# Interface replacements in a minibinder against a DUF4242 domain-containing protein

The target was a DUF4242 domain-containing protein from Pseudomonadota.

Target sequence: MKTAFHPLRTLAVAALCALTLSGTALARDIGDTTSTNHRYVIQRSFPKGALDGLDAATKAKVNQTNARFGVKWLMSFANGDKTKTFCVYEGPTEAAIREAAKANHLPVDSITEVPVTLDAH

Starting binder sequence: SEERLEEVTELAAELIELLKAEAADAPFGRFYFEALEREFEEAKARGMSREELREILDYLASYVQEMDPDKRRELEEIMRKFDQ

The two are predicted to dock like this:
Amino acid sequence: MKTAFHPLRTLAVAALCALTLSGTALARDIGDTTSTNHRYVIQRSFPKGALDGLDAATKAKVNQTNARFGVKWLMSFANGDKTKTFCVYEGPTEAAIREAAKANHLPVDSITEVPVTLDAH
Amino acid sequence: SEERLEEVTELAAELIELLKAEAADAPFGRFYFEALEREFEEAKARGMSREELREILDYLASYVQEMDPDKRRELEEIMRKFDQ
């Protein structure tokens, strides 16, 4: 059984055989999915104190879980009592961002794609 | 009503225990529910105002948004009772 991340792999055995002459096309489809990352801001709400136990080991587990979905946590910003966070992520789709949050048991208030970078320079 | 508020408080407590058990092995879920339970118990000690219960329900709503549909549906029922 293939995971939900790769649902086509249980069905794709026959498709793989049919695509030998178009290996670059198949690789391009896979590459386009995996090489095209989008940037998101996730807003989350936490009860007071929930982030106090966030240590290096916990972050490593979050990063490991995110990687299963092609998702990468870049950084987060939080308000003063750490009850609201604004987390910057990369991922192939919004759905992958949501699946990674589900697997980590992290709350999600909203997800906004933010493809444009603006800075002070 | 006060009777409705007590009913919703009991239902929220049951949902928190269920979600806490499901989150015990998750990379972050244990910390979330330890903090939420502490806030819930403190509110109960103060007499659980409607505003305090709403805050608890809002945290649960944020948490279950992408969770198992059964849990999301259960919380929706609790929130409907809260609004009556």

All structures and outcomes below were computed rather than measured, and real binding may differ.

## Helix 2 and the target's Pro47

The first step was Leu36Phe, in binder helix 2. With this replacement, the predicted hold of the binder on the target loosened greatly. Leu36 had rested against target Pro47, whereas the variant could not be placed reliably on the target. The larger, stiffer ring may have fitted poorly beside the proline. The starting design remained the template, meaning the best design so far, on which each step was built and against which it was judged.

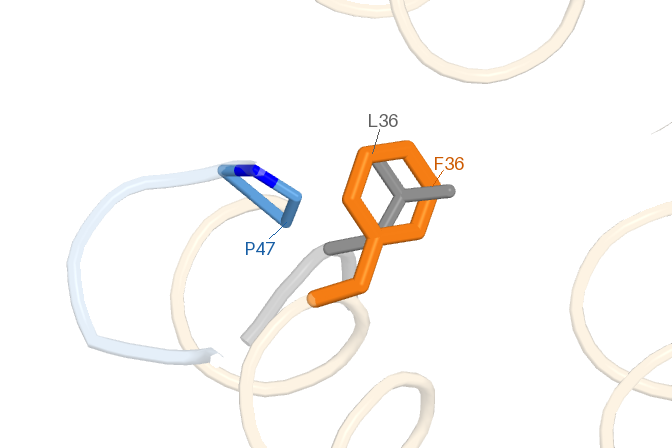
Leu36Phe beside target Pro47, with the old side chain in gray, the new one in orange and the target in blue. Each close-up shows one of several predicted models, with close polar atoms joined by dashes; the description keeps to bonds found in a majority of the models.

With Pro27His applied, binding to the target was presumably reduced. Pro27, also in helix 2, had touched target Lys61 and Asn104, and the histidine kept only the contact with Lys61. Proline restricts the backbone, so the loss of that rigidity may have mattered. The template kept Pro27.

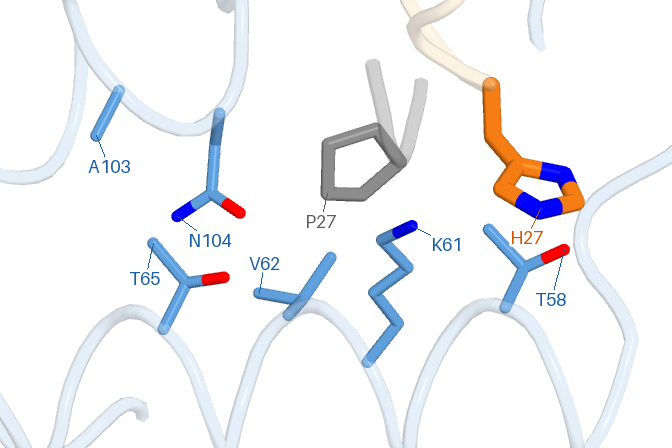
Pro27His, with target residues including Thr58, Lys61 and Asn104.

Pairing Leu36Phe with Ser62Gly produced much weaker predicted binding. In the template, Ser62 of helix 3 formed a backbone-to-backbone hydrogen bond with target Val108 and also bonded to target Asp109. The variant had no dependable binding position and was discarded. Since Leu36Phe had done the same alone, the effect of the glycine could not be separated.

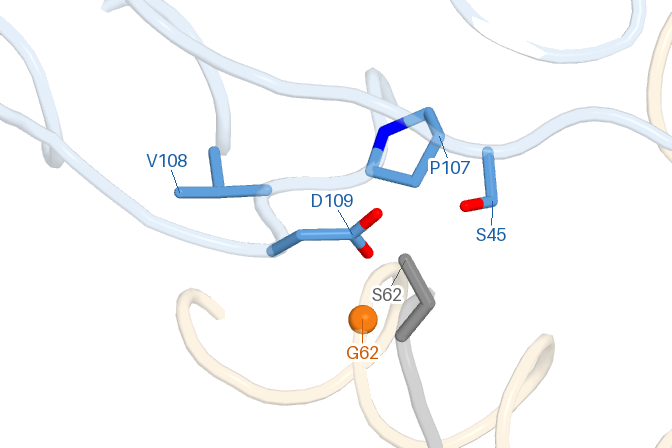
Ser62Gly, with target Ser45, Pro107, Val108 and Asp109.

The modelled interaction with the target benefited from Tyr32Phe. The new ring in helix 2 lay against target Phe46, Pro47 and Pro107, as the tyrosine had. These neighbors are nonpolar, so the gain plausibly came from removing a hydroxyl that had no hydrogen-bond partner on the target. Binder Pro27 lost contact with target Asn104, suggesting that this contact was dispensable. The variant became the template.

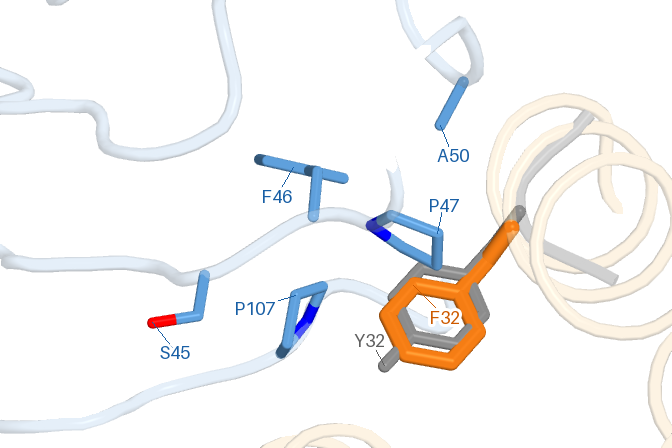
Tyr32Phe, with target residues including Phe46, Pro47 and Pro107.

## Around the target's His105 and Arg98

The computed effect of Ala23Gln on binding was unfavorable. Ala23, in helix 1, had only grazed target His105. The glutamine formed a hydrogen bond to that histidine, while binder Tyr63 lost its own. A polar contact was thus exchanged rather than added, although this alone need not explain the decline. The replacement was not kept.

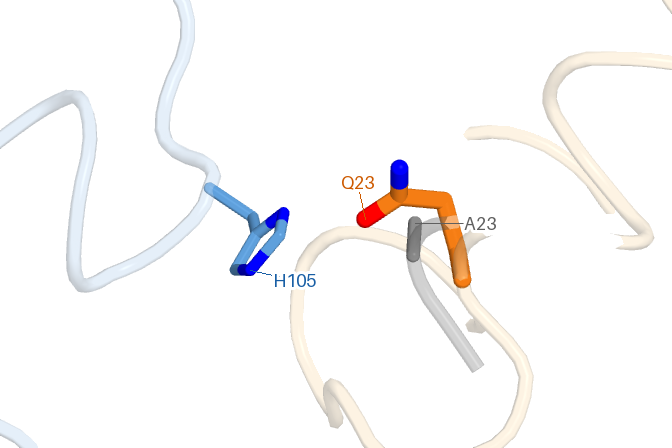
Ala23Gln beside target His105.

With Asp25Asn, the predicted hold on the target was essentially unchanged. Asp25, in the loop between binder helices 1 and 2, had been only marginally in reach of target Lys61, and the asparagine made no lasting contact. The negative charge there appeared to contribute little, and the template stayed as it was.

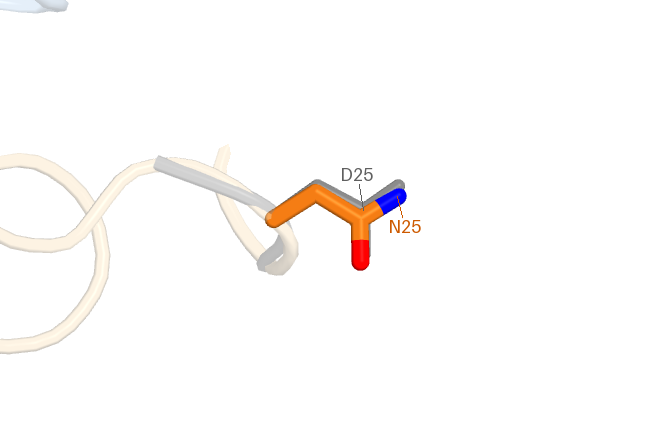
Asp25Asn, with no target residue near enough to be drawn.

When Phe32Leu and Glu66Phe were applied together, expected binding was sharply reduced. Leu32 still reached target Pro107, but no longer Phe46 or Pro47. In the loop after helix 3, Phe66 lay against target Arg98, Ala101, Lys102 and Val108, but could not replace the glutamate's salt bridge to Arg98. Among other shifts, the backbone bond between binder Ser62 and target Val108 disappeared. Either replacement could have been responsible, and neither was retained.

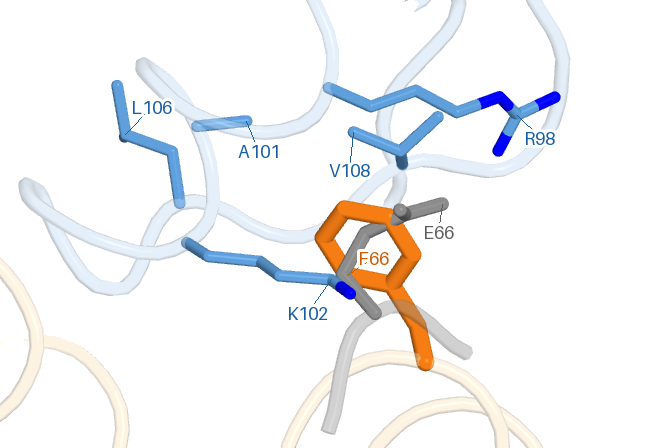
Glu66Phe, with target residues including Arg98, Ala101, Lys102 and Val108.

What Ala23Leu produced was weaker predicted binding. Leucine made fuller contact with target His105 than alanine had. Binder Tyr63 moved its hydrogen bond from the side chain of that histidine to its backbone and came against target Pro107. The added contacts did not explain the decline, although bulk at position 23 again seemed to disturb Tyr63. The template kept Ala23.

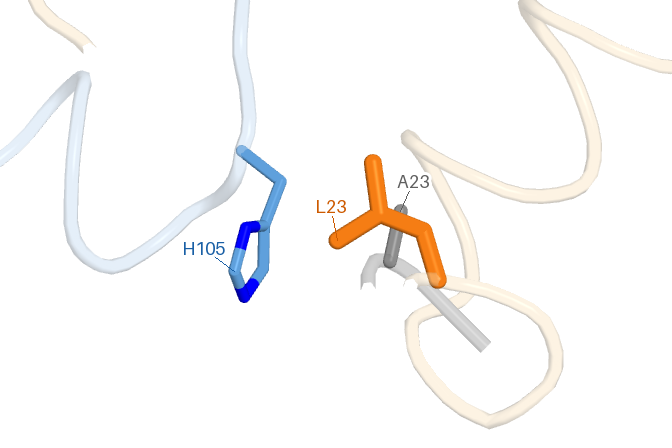
Ala23Leu beside target His105.

In the variant carrying Tyr59Leu and Glu66Asn, the modelled interaction improved. Leu59, in helix 3, preserved the tyrosine's packing against target Ser45, Phe46 and Pro47, without its hydrogen bond to the Phe46 backbone. Asn66 stayed against target Arg98 and Val108, exchanging the salt bridge for hydrogen bonds to the side chain and backbone of Arg98, a role suited to an amide that can both donate and accept. Binder Gln65 also gained a bond to the backbone of target Asp109. Both replacements entered the template, and their separate contributions remained unknown.

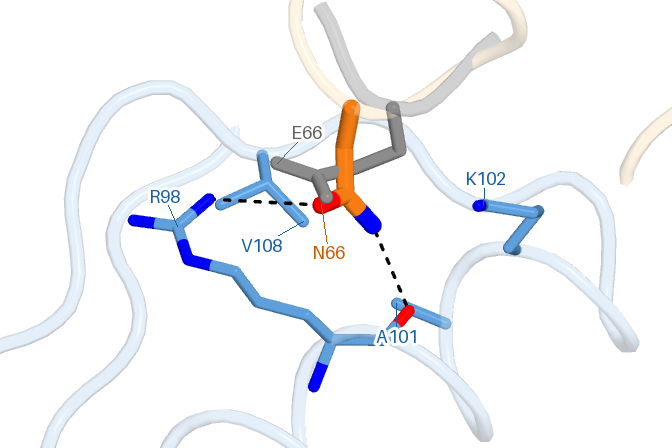
Glu66Asn, with target Arg98, Ala101, Lys102 and Val108.

## The target loops facing helices 1 and 2

Phe32Met had an unfavorable effect on computed binding. Methionine touched target Phe46, Pro47 and Pro107, as phenylalanine had, but binder Phe28 lost contact with target Thr58 and Val62. A flat, rigid ring probably matched this aromatic and proline surface better than a flexible chain did. Phe32 stayed in the template.

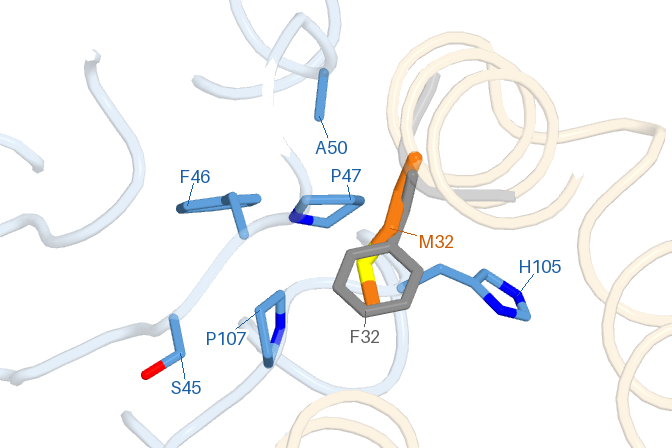
Phe32Met, with target residues including Phe46, Pro47 and Pro107.

With Ala35Met and Gln65Asp, the binder's predicted hold stayed about the same. Met35, in helix 2, kept the alanine's contacts with target Pro47 and Ala50 and extended to Gly49. The shorter Asp65, in helix 3, lost the glutamine's bond to target Asp109 and merely brushed Val108. A gain and a loss may have cancelled, or neither may have mattered much. The pair was not carried forward.

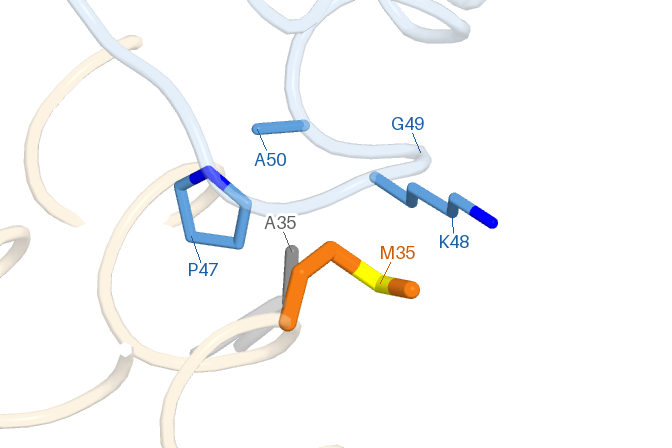
Ala35Met, with target Pro47, Lys48, Gly49 and Ala50.

With Ala23Glu applied, binding was presumably maintained. Where alanine had rested against target His105, glutamate formed a hydrogen bond to it. Binder Tyr63 again lost its bond to that histidine, and binder Ser62 lost its backbone bond to target Val108. These losses were therefore not always costly, perhaps because a carboxylate made a good substitute partner for the histidine. The template was unchanged.

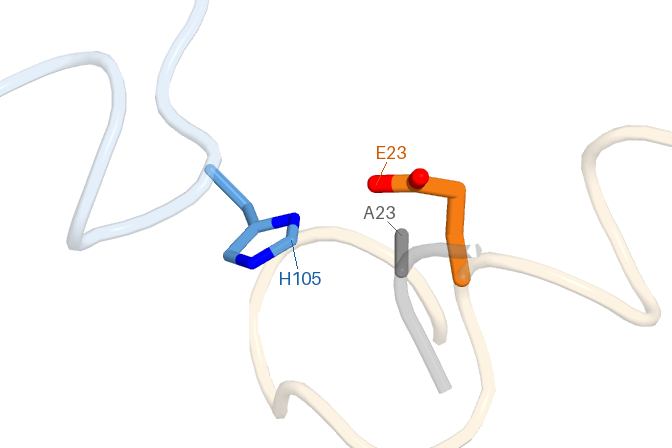
Ala23Glu beside target His105.

Leu36Phe, repeated on the updated template, produced weaker modelled binding. This time the variant had a defined position, with Phe36 against target Pro47 as leucine had been. However, binder Phe28 traded target Thr58 and Val62 for Phe46, and binder Ser62 lost its backbone bond to target Val108. The ring seemed to be accommodated at the expense of other parts of the interface, and it was again dropped.

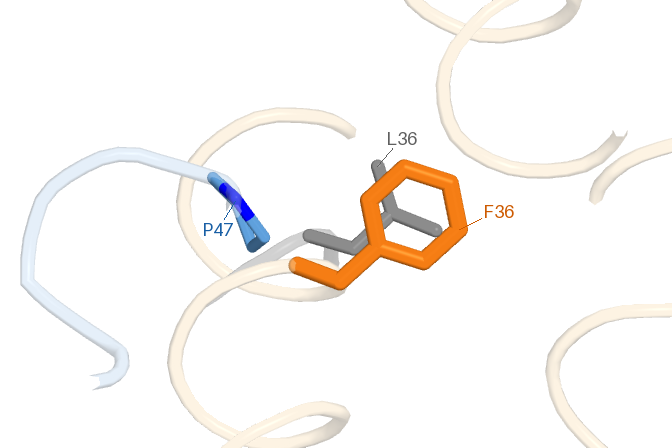
Leu36Phe beside target Pro47.

The predicted interaction between the target and the Leu36Asn variant suffered badly. Asparagine scarcely reached target Pro47, and a new contact between binder Phe31 and target Ala50 did not compensate. The polar amide probably could not cover the proline ring as leucine's branched hydrocarbon did. Leu36 was retained.

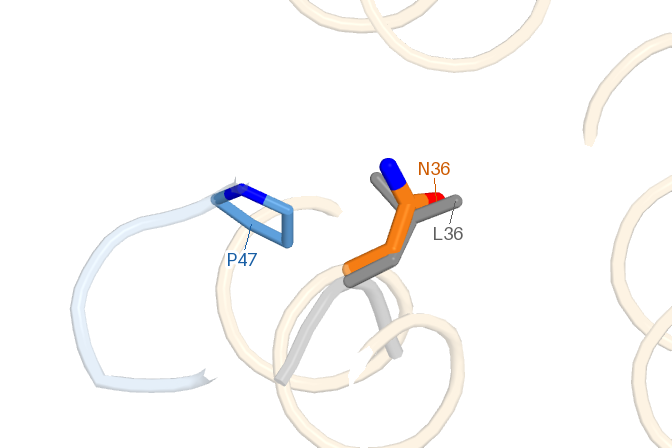
Leu36Asn beside target Pro47.

## The nonpolar face of helix 2

For Phe28Met, the computed effect on binding was favorable. Phe28 had contacted target Leu51, Leu54, Thr58, Val62 and Leu106, while methionine kept only Val62 and Leu106, so local contacts did not explain the gain. Elsewhere, binder Asp68 formed a new salt bridge with target Lys102. The flexible side chain may have let the binder settle more comfortably as a whole. Met28 joined the template.

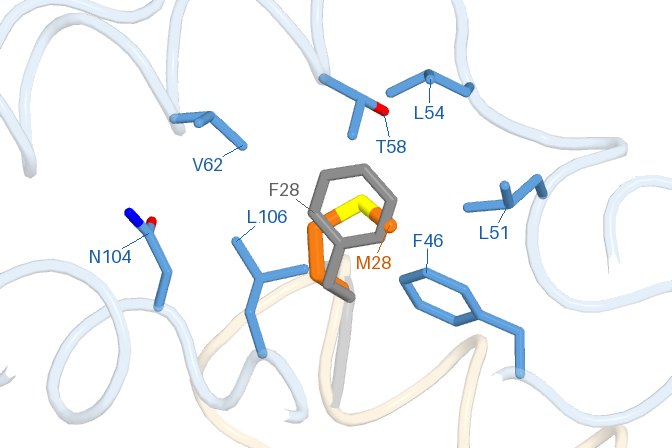
Phe28Met, with target residues including Leu51, Leu54, Val62 and Leu106.

With Glu22Lys and Leu36Arg, the expected hold on the target loosened drastically. Glu22, in helix 1, had only skirted target His105, while Leu36 had covered target Pro47. No reliable arrangement of the complex emerged for the variant, which was set aside. The earlier sensitivity of position 36 made the long, charged arginine the likelier cause, but it was not tested alone.

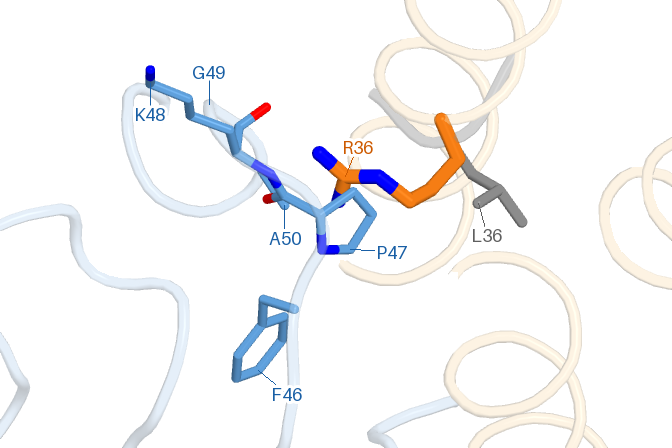
Leu36Arg, with the variant overlaid on the earlier design's pose beside target residues Phe46 to Ala50.

Once Ala26Leu and Phe32Leu were applied, predicted binding was greatly reduced. Leu26, in the loop before helix 2, touched target His105 as alanine had. Leu32 kept target Phe46 and Pro107 but lost Pro47, and the hydrogen bonds from binder Ser62 and Tyr63 to target Val108 and His105, respectively, disappeared. The result fitted a preference for a ring at position 32, although Phe32Leu was again not isolated. Neither replacement was kept.

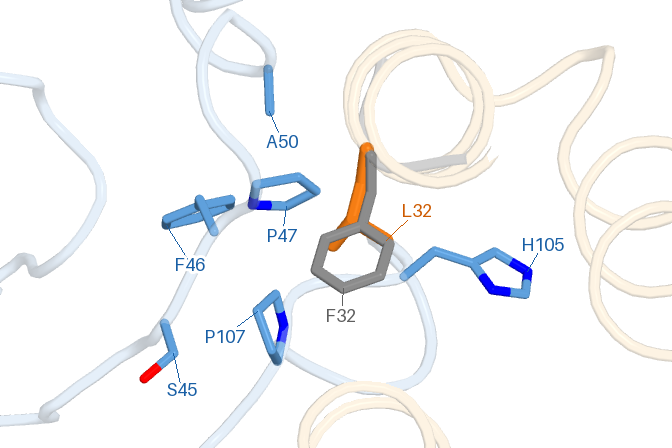
Phe32Leu, with target residues including Phe46, Pro47 and Pro107.

The modelled interaction with the Ala35Trp variant deteriorated severely. Beyond the alanine's contacts with target Pro47 and Ala50, tryptophan reached target Phe5 and Gly49 and bonded to the Gly49 backbone. The binder shifted, however, and despite new contacts elsewhere, its Phe32 left target Phe46 and its Ala23 left target His105. The bulky indole probably pushed the binder out of a better position. The template kept Ala35.

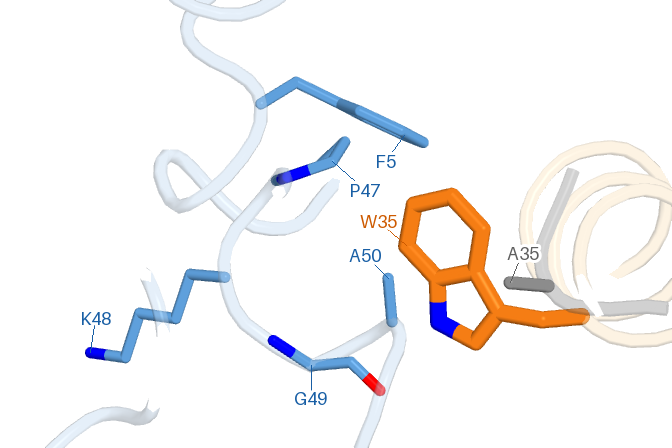
Ala35Trp, with the old binder overlaid on the new pose and target residues including Phe5, Pro47, Gly49 and Ala50.

## The interface as a whole

The best design carried Phe28Met, Tyr32Phe, Tyr59Leu and Glu66Asn. Its predicted binding was far better than that of the starting design, and its interface was modelled with confidence.

Final binder sequence: SEERLEEVTELAAELIELLKAEAADAPMGRFFFEALEREFEEAKARGMSREELREILDLLASYVQNMDPDKRRELEEIMRKFDQ

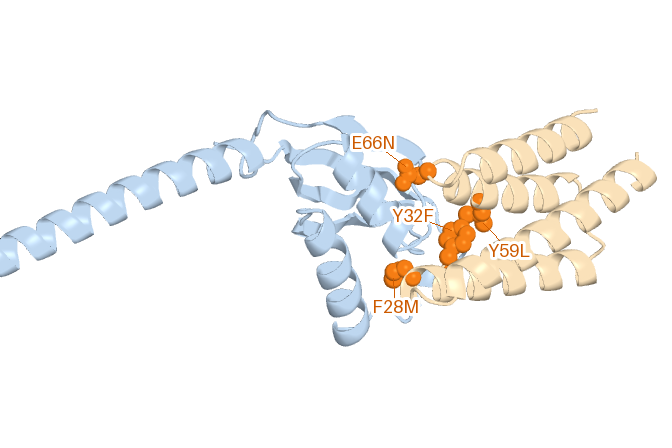
The whole final complex, with the target in pale blue, the binder in pale orange and the side chains that differ from the start as orange spheres.

The predictions favored a nonpolar face on binder helix 2 with closely matched side-chain sizes: phenylalanine at 32 against target Phe46, Pro47 and Pro107, leucine at 36 against target Pro47, and flexible methionine at 28 against target Val62 and Leu106. Binder Pro27, Phe31 and Ala35 completed that face. Leucine at 59 and asparagine at 66 were favored as a pair, the former near target Phe46 and the latter bonded to target Arg98. Further polar contacts joined binder Ser62 and Gln65 to the target's Val108–Asp109 segment, binder Tyr63 to target His105, and binder Asp68 to target Lys102.

The predictions argued against phenylalanine, asparagine and probably arginine at binder position 36, and against tyrosine, methionine and probably leucine at 32. They also disfavored histidine at 27 and tryptophan at 35, and no larger residue tried at 23 improved on alanine. Overall, they favored side chains that suited the fit of the whole interface over those that simply added local contacts.